# Nanobody design review: a Fusarium CFEM domain protein

The target is an extracellular membrane CFEM domain-containing protein from the Fusarium oxysporum species complex.

Target sequence, possibly a single domain: MQFLSLLVLLAPVASSCGDNTYRCKNPDKSTAEEQAVTTKICSSLGNGYCYCNHRAEWFCDTFGEDINKFKRSCEDQGENWYWVDC

Starting nanobody, numbered sequentially along the chain: QVQLVESGGGLAKPGGSLRLSCVATGTLSRKNTKGWYRQAPGKDRELVAEISSSGDTNYADSVKGRFTISRDDAKNAVYLQMSDLKSEDTAVYYCNIYDLVRIGGLRIVTEYWGQGTRVTVSS

Nothing here is measured: all structures and effects on binding are computed predictions.

## CDR3 and the target loop around Glu79

The first mutant, Asn58Ser with Arg107Lys, is probably a better binder than the starting design. In CDR2, Asn58 hydrogen-bonds to target Glu57, whereas serine only grazes target Thr31. In CDR3, Lys107 keeps the arginine's hydrogen bonds to the backbone of target Glu75, Gly78 and Trp81 and adds Glu79, though it no longer lies against the glutamates. Backbone carbonyls are natural partners for a positively charged tip. This mutant becomes the template, the design that receives further substitutions.

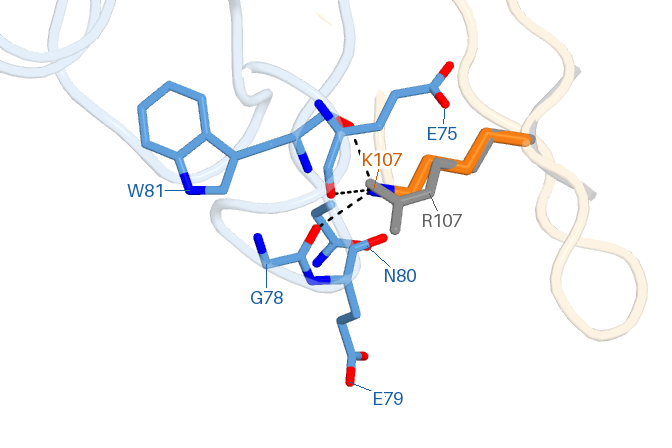
Arg107Lys beside target Glu75, Gly78, Glu79 and Trp81, with the old side chain gray, the new one orange and target residues blue. Throughout, dashed lines are the polar contacts of just the one model drawn; some don't hold up in repeat predictions, and the text doesn't count them.

The reversion Lys107Arg is predicted to preserve affinity. Arginine bonds to the same backbone groups and also leans on target Glu75, so either basic residue seems to serve. That points to Asn58Ser as the source of the earlier gain, although its contacts do not show why. The template keeps lysine.

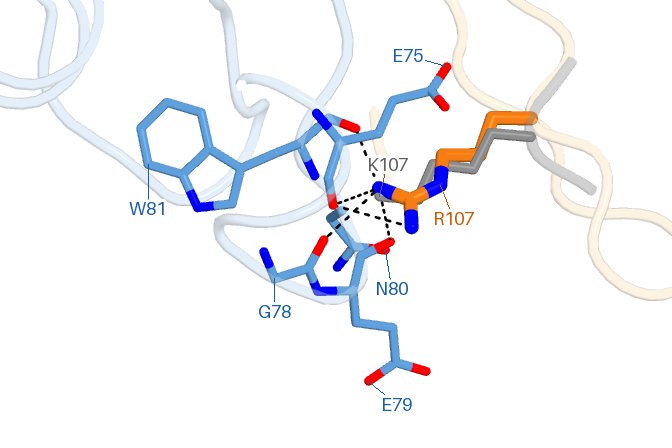
Lys107Arg with target Glu75, Gly78, Glu79 and Trp81.

## The patch around target Pro27

Lys31Tyr, in CDR1, lowers predicted affinity. The lysine rests against target Pro27, Asp28 and Asn80 and forms a salt bridge with Asp28. Tyrosine still reaches Pro27 and Asn80 but loses Asp28 entirely, and binder Arg102 loses its hydrogen bond to the target Glu79 backbone. The missing charge pair is the likeliest cost. Lys31 stays.

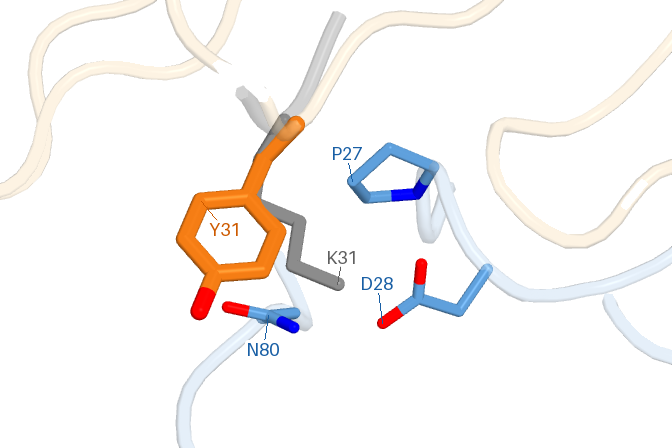
Lys31Tyr with target Pro27, Asp28 and Asn80.

The mutant combining Asn32Phe and Leu100Val is expected to bind far worse and is dropped. In the template, CDR1's Asn32 only brushes target Pro27, while CDR3's Leu100 nestles among target Pro27, Asn80 and Tyr82. The mutant cannot be placed reliably, so its contacts are unknown. Either the bulky phenylalanine or the shorter valine could be responsible.

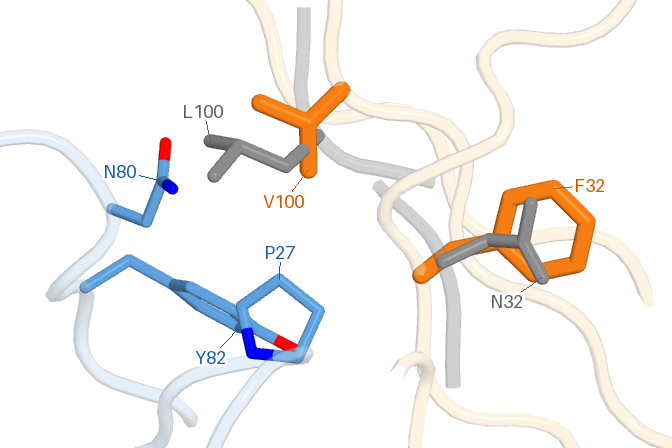
Leu100Val and Asn32Phe laid onto the template's pose, with target Pro27, Asn80 and Tyr82.

With Leu100Ile alone, the binder falls far below the template in predicted binding, again without a dependable pose. Isoleucine matches leucine in size and hydrophobicity but branches closer to the backbone. The site between the target's Pro27 and Tyr82 rings therefore appears to select for shape as well as nonpolar character. Leucine is retained.

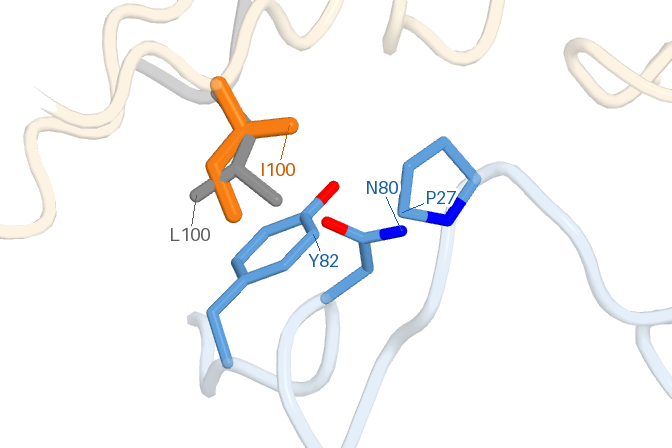
Leu100Ile with target Pro27, Asn80 and Tyr82.

Lys31Ala with Leu100Tyr probably makes a much worse binder, and no trustworthy complex emerges. Alanine cannot form the salt bridge to target Asp28, and tyrosine puts a large ring where leucine fits against target Pro27, Asn80 and Tyr82. Both are plausible liabilities, but their shares cannot be separated. Neither is kept.

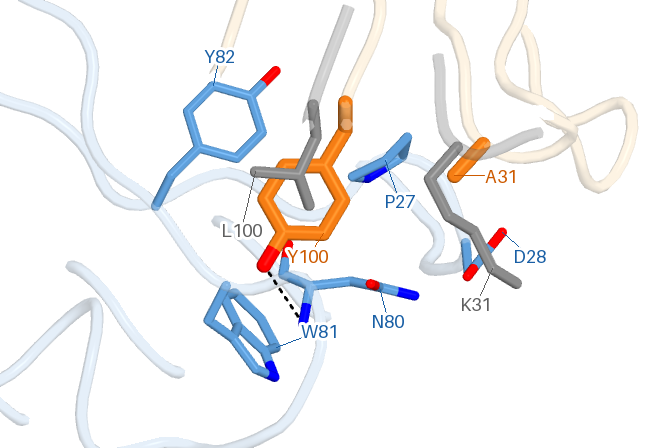
Leu100Tyr and Lys31Ala with target Pro27, Asp28, Asn80 and Tyr82.

Ser53Ala, in CDR2, is predicted to enhance affinity and joins the template. Serine and alanine both sit against target Pro27 and form a main-chain hydrogen bond with it, so the contacts do not explain the gain. Possibly a methyl group suits the proline ring better than a hydroxyl that must shed water.

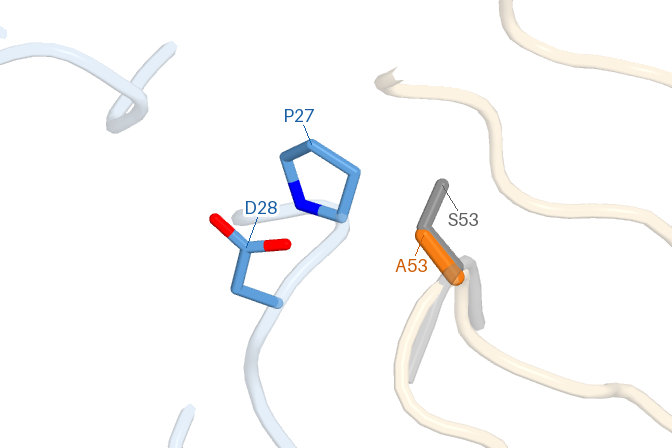
Ser53Ala with target Pro27 and Asp28.

Lys31Tyr together with Leu100Thr sharply lowers predicted affinity and leaves the binding mode unresolved. Tyrosine removes the charge facing target Asp28, and threonine offers a small, polar side chain to the site lined by target Pro27 and Tyr82. Lys31Tyr alone was less damaging on the previous template, suggesting that Leu100Thr adds to the loss. The template is unchanged.

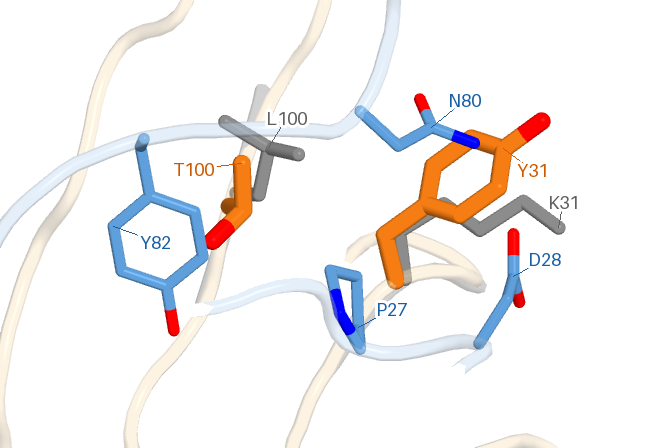
Lys31Tyr and Leu100Thr laid onto the template's pose, with target Pro27, Asp28, Asn80 and Tyr82.

## The target's strands and the CDR2 edge

The Tyr98Leu mutant is expected to bind the target better and becomes the template. In CDR3, Tyr98 lies against target Lys25 and Val84 and hydrogen-bonds to target Arg55. Leucine keeps the nonpolar contacts and gives up the hydrogen bond. In the binder framework, Trp113 now meets target His54, while Tyr37 stops pressing against Arg55. The smaller side chain may let this face settle more comfortably.

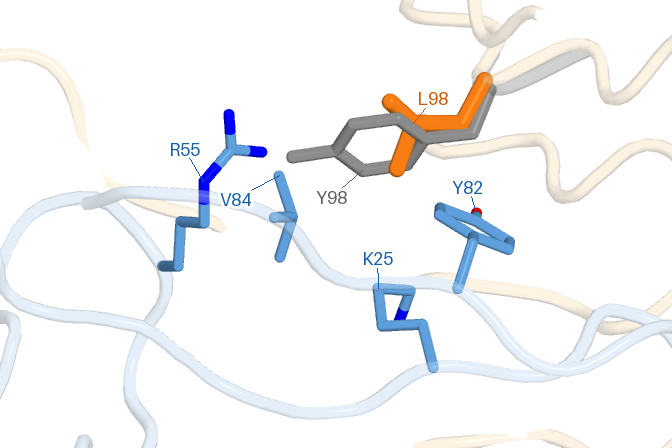
Tyr98Leu with target Lys25, Arg55, Tyr82 and Val84.

A binder carrying Thr33Val, Ser52Thr and Ser54Thr is predicted to underperform the template. In CDR1, valine firms up the threonine's faint contact with target Pro27. Thr52, like the serine before it, only skims target Pro27 and Lys29. Thr54 rests against target Asp28 but loses the serine's hydrogen bond to its backbone. No substitution can be singled out, and the set is discarded.

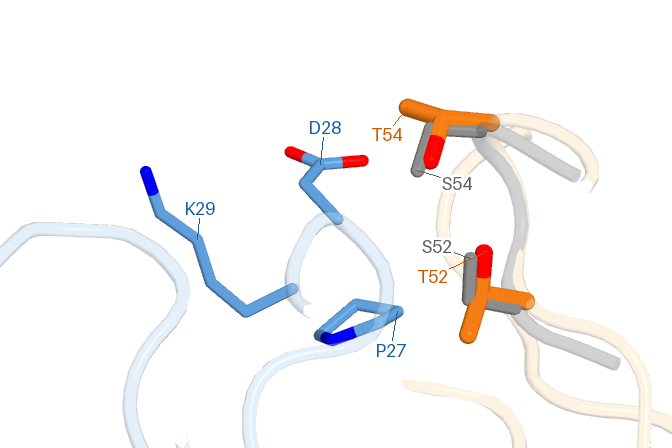
Ser54Thr and Ser52Thr with target Pro27, Asp28 and Lys29.

Thr33Asn is probably a neutral change and is not adopted. Threonine lightly touches target Pro27 and Tyr82, and asparagine is just as loosely engaged with target Lys25 and Pro27. Neither appears to contribute much. Binder Glu50 and Asp56 lose their proximity to target Glu34 and Glu33, respectively, but easing these like-charge encounters brings no evident net benefit.

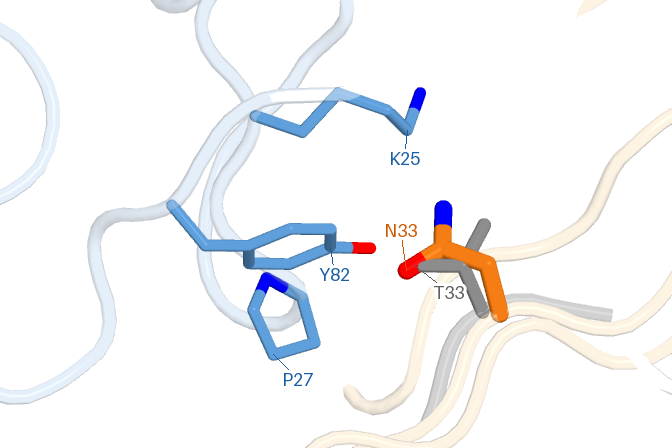
Thr33Asn with target Lys25, Pro27 and Tyr82.

The combination of Ser54Tyr, Ser58Asp and Leu98Asp is predicted to be strongly affinity-lowering, with no credible pose. It replaces the serine bonded to the target Asp28 backbone, the serine against target Thr31 and the leucine covering target Lys25 and Val84. Burying aspartate beside Val84 could be costly, as could adding acid near target Glu57, but the cause is not isolated. The template stands.

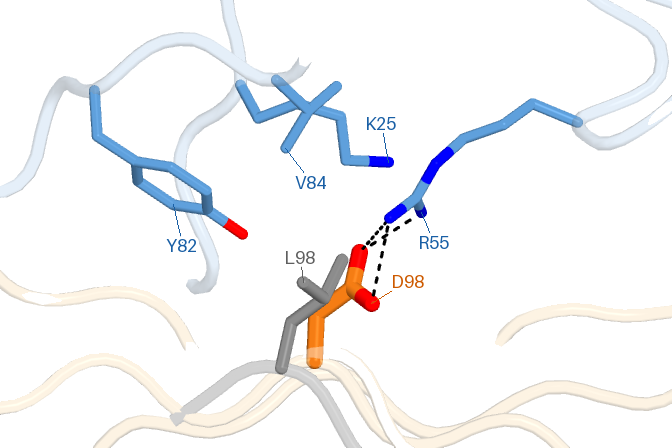
Leu98Asp with target Lys25, Arg55, Tyr82 and Val84.

Ser52Asn raises predicted affinity and is carried forward. Where serine hardly reaches the target, asparagine lies against target Pro27 and hydrogen-bonds to the target Lys29 backbone. Its amide plausibly spans a gap that serine and threonine leave open. Nearby, binder Ser54 shifts its hydrogen bond from the backbone of target Asp28 to the side chain.

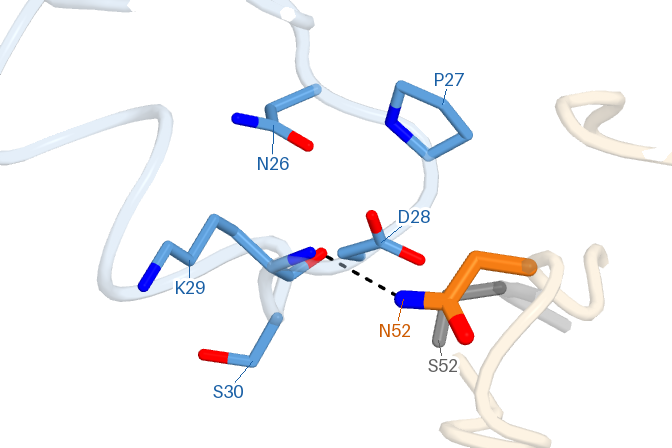
Ser52Asn with target Pro27, Asp28, Lys29 and Ser30.

The Ser58Val mutant is expected to bind worse. Both side chains contact target Thr31, but with valine, binder Tyr37 and Ser54 lose their hydrogen bonds to target Arg55 and Asp28, respectively. Given the earlier advantage over asparagine, this position may simply favor a very small side chain. Serine remains.

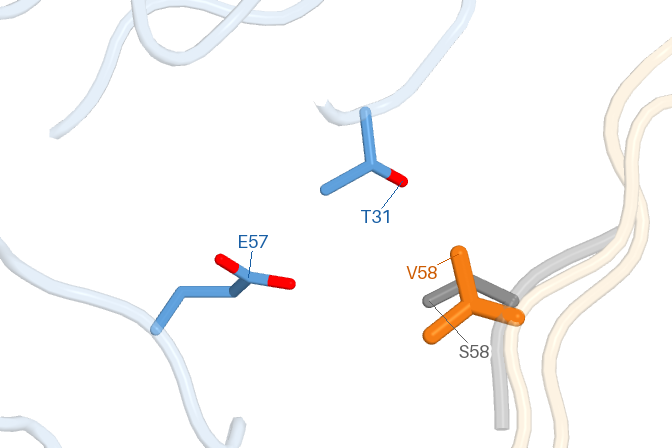
Ser58Val with target Thr31 and Glu57.

With Arg30Asp, Thr33Val and Ser54Arg, the binder is predicted to outbind the template, and it takes over that role. Position 30 in CDR1 has no persistent target contact with either residue. Val33 sits against target Lys25 and Pro27, improving on the threonine's slight contact. Arg54 trades the serine's hydrogen bond for packing against target Asp28, where its charge is complementary although no salt bridge appears. Credit cannot be divided, and Thr33Val has now featured in both a loss and a gain.

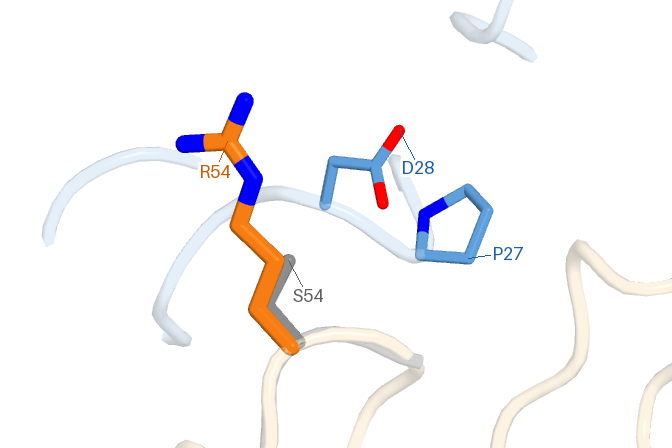
Ser54Arg with target Pro27 and Asp28.

Asp56Glu, in CDR2, is probably neutral for binding. The aspartate sits near the like-charged target Glu33, while the longer glutamate instead hydrogen-bonds to the target Ser30 backbone. The exchange looks favorable, and the contacts do not explain why it earns nothing. Asp56 stays.

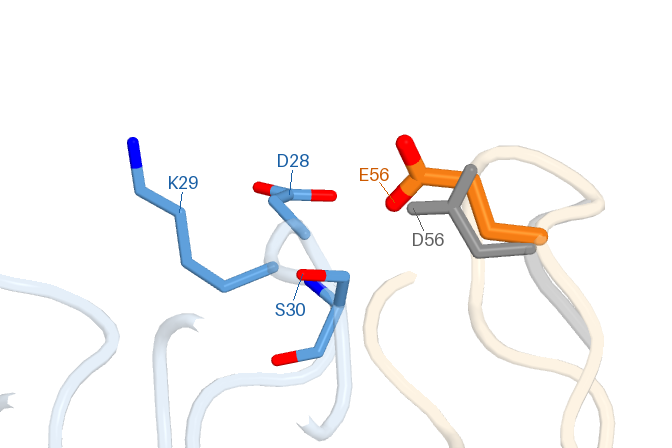
Asp56Glu with target Asp28, Lys29 and Ser30.

## The framework face and target Arg55

Glu111Gln, in CDR3, is predicted to reduce affinity and is not kept. The salt bridge to target Arg55 becomes an ordinary hydrogen bond. Binder Arg45 and Trp113 also lose their packing against target His54, and binder Leu47 loses target Ala56. Since glutamine is nearly the same shape as glutamate, the charge itself seems to hold this face closed.

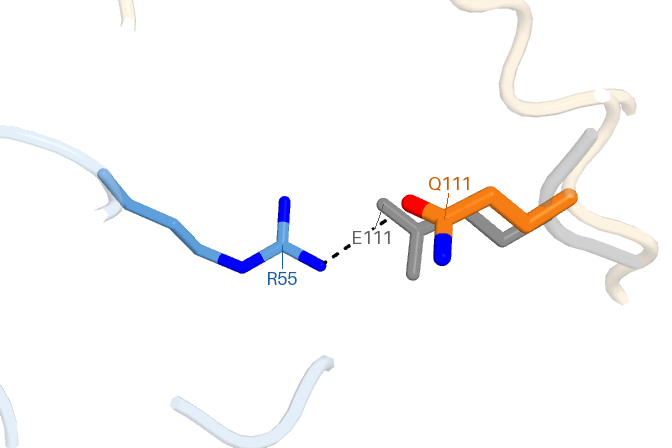
Glu111Gln with target Arg55.

## The interface as a whole

The best design overall carries Arg30Asp, Thr33Val, Ser52Asn, Ser53Ala, Ser54Arg, Asn58Ser, Tyr98Leu and Arg107Lys. It is predicted to bind far better than the starting nanobody, with a confidently modelled interface.

Final sequence: QVQLVESGGGLAKPGGSLRLSCVATGTLSDKNVKGWYRQAPGKDRELVAEINARGDTSYADSVKGRFTISRDDAKNAVYLQMSDLKSEDTAVYYCNILDLVRIGGLKIVTEYWGQGTRVTVSS

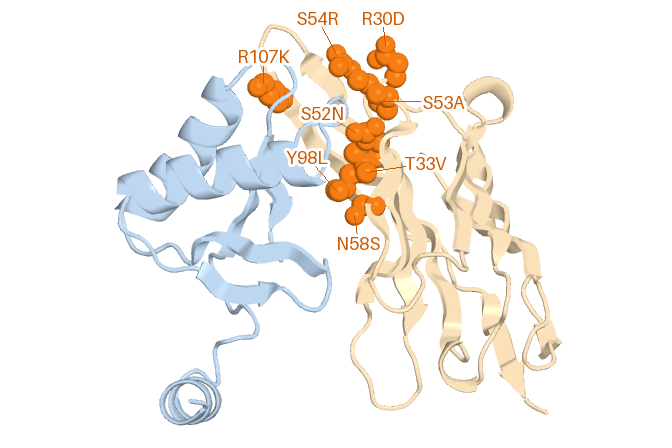
The final complex, with the target pale blue, the binder pale orange and side chains that differ from the start shown as orange spheres.

The predictions favor a binder that closely surrounds target Pro27. Leu100 appears central, since even isoleucine is a large setback. Alanine suits binder position 53, and asparagine at 52 reaches the target Lys29 backbone. Leucine is preferred to tyrosine at binder position 98, over target Lys25 and Val84, and a small serine does best at 58. Val33, Arg54 and Asp30 are supported only as a group.

Around that core, the predictions favor complementary charges: binder Lys31 for target Asp28, Glu111 for target Arg55, and lysine or arginine at 107 for the target backbone around Glu79. The binder's Glu50 and Arg102 also form salt bridges, with target Lys25 and Glu79, and its Tyr37, Arg45, Leu47 and Trp113 engage target His54 to Ala56, but none of these is tested by substitution. The changes to avoid, on these predictions, are replacing Leu100, neutralizing Lys31 or Glu111, and enlarging Ser58.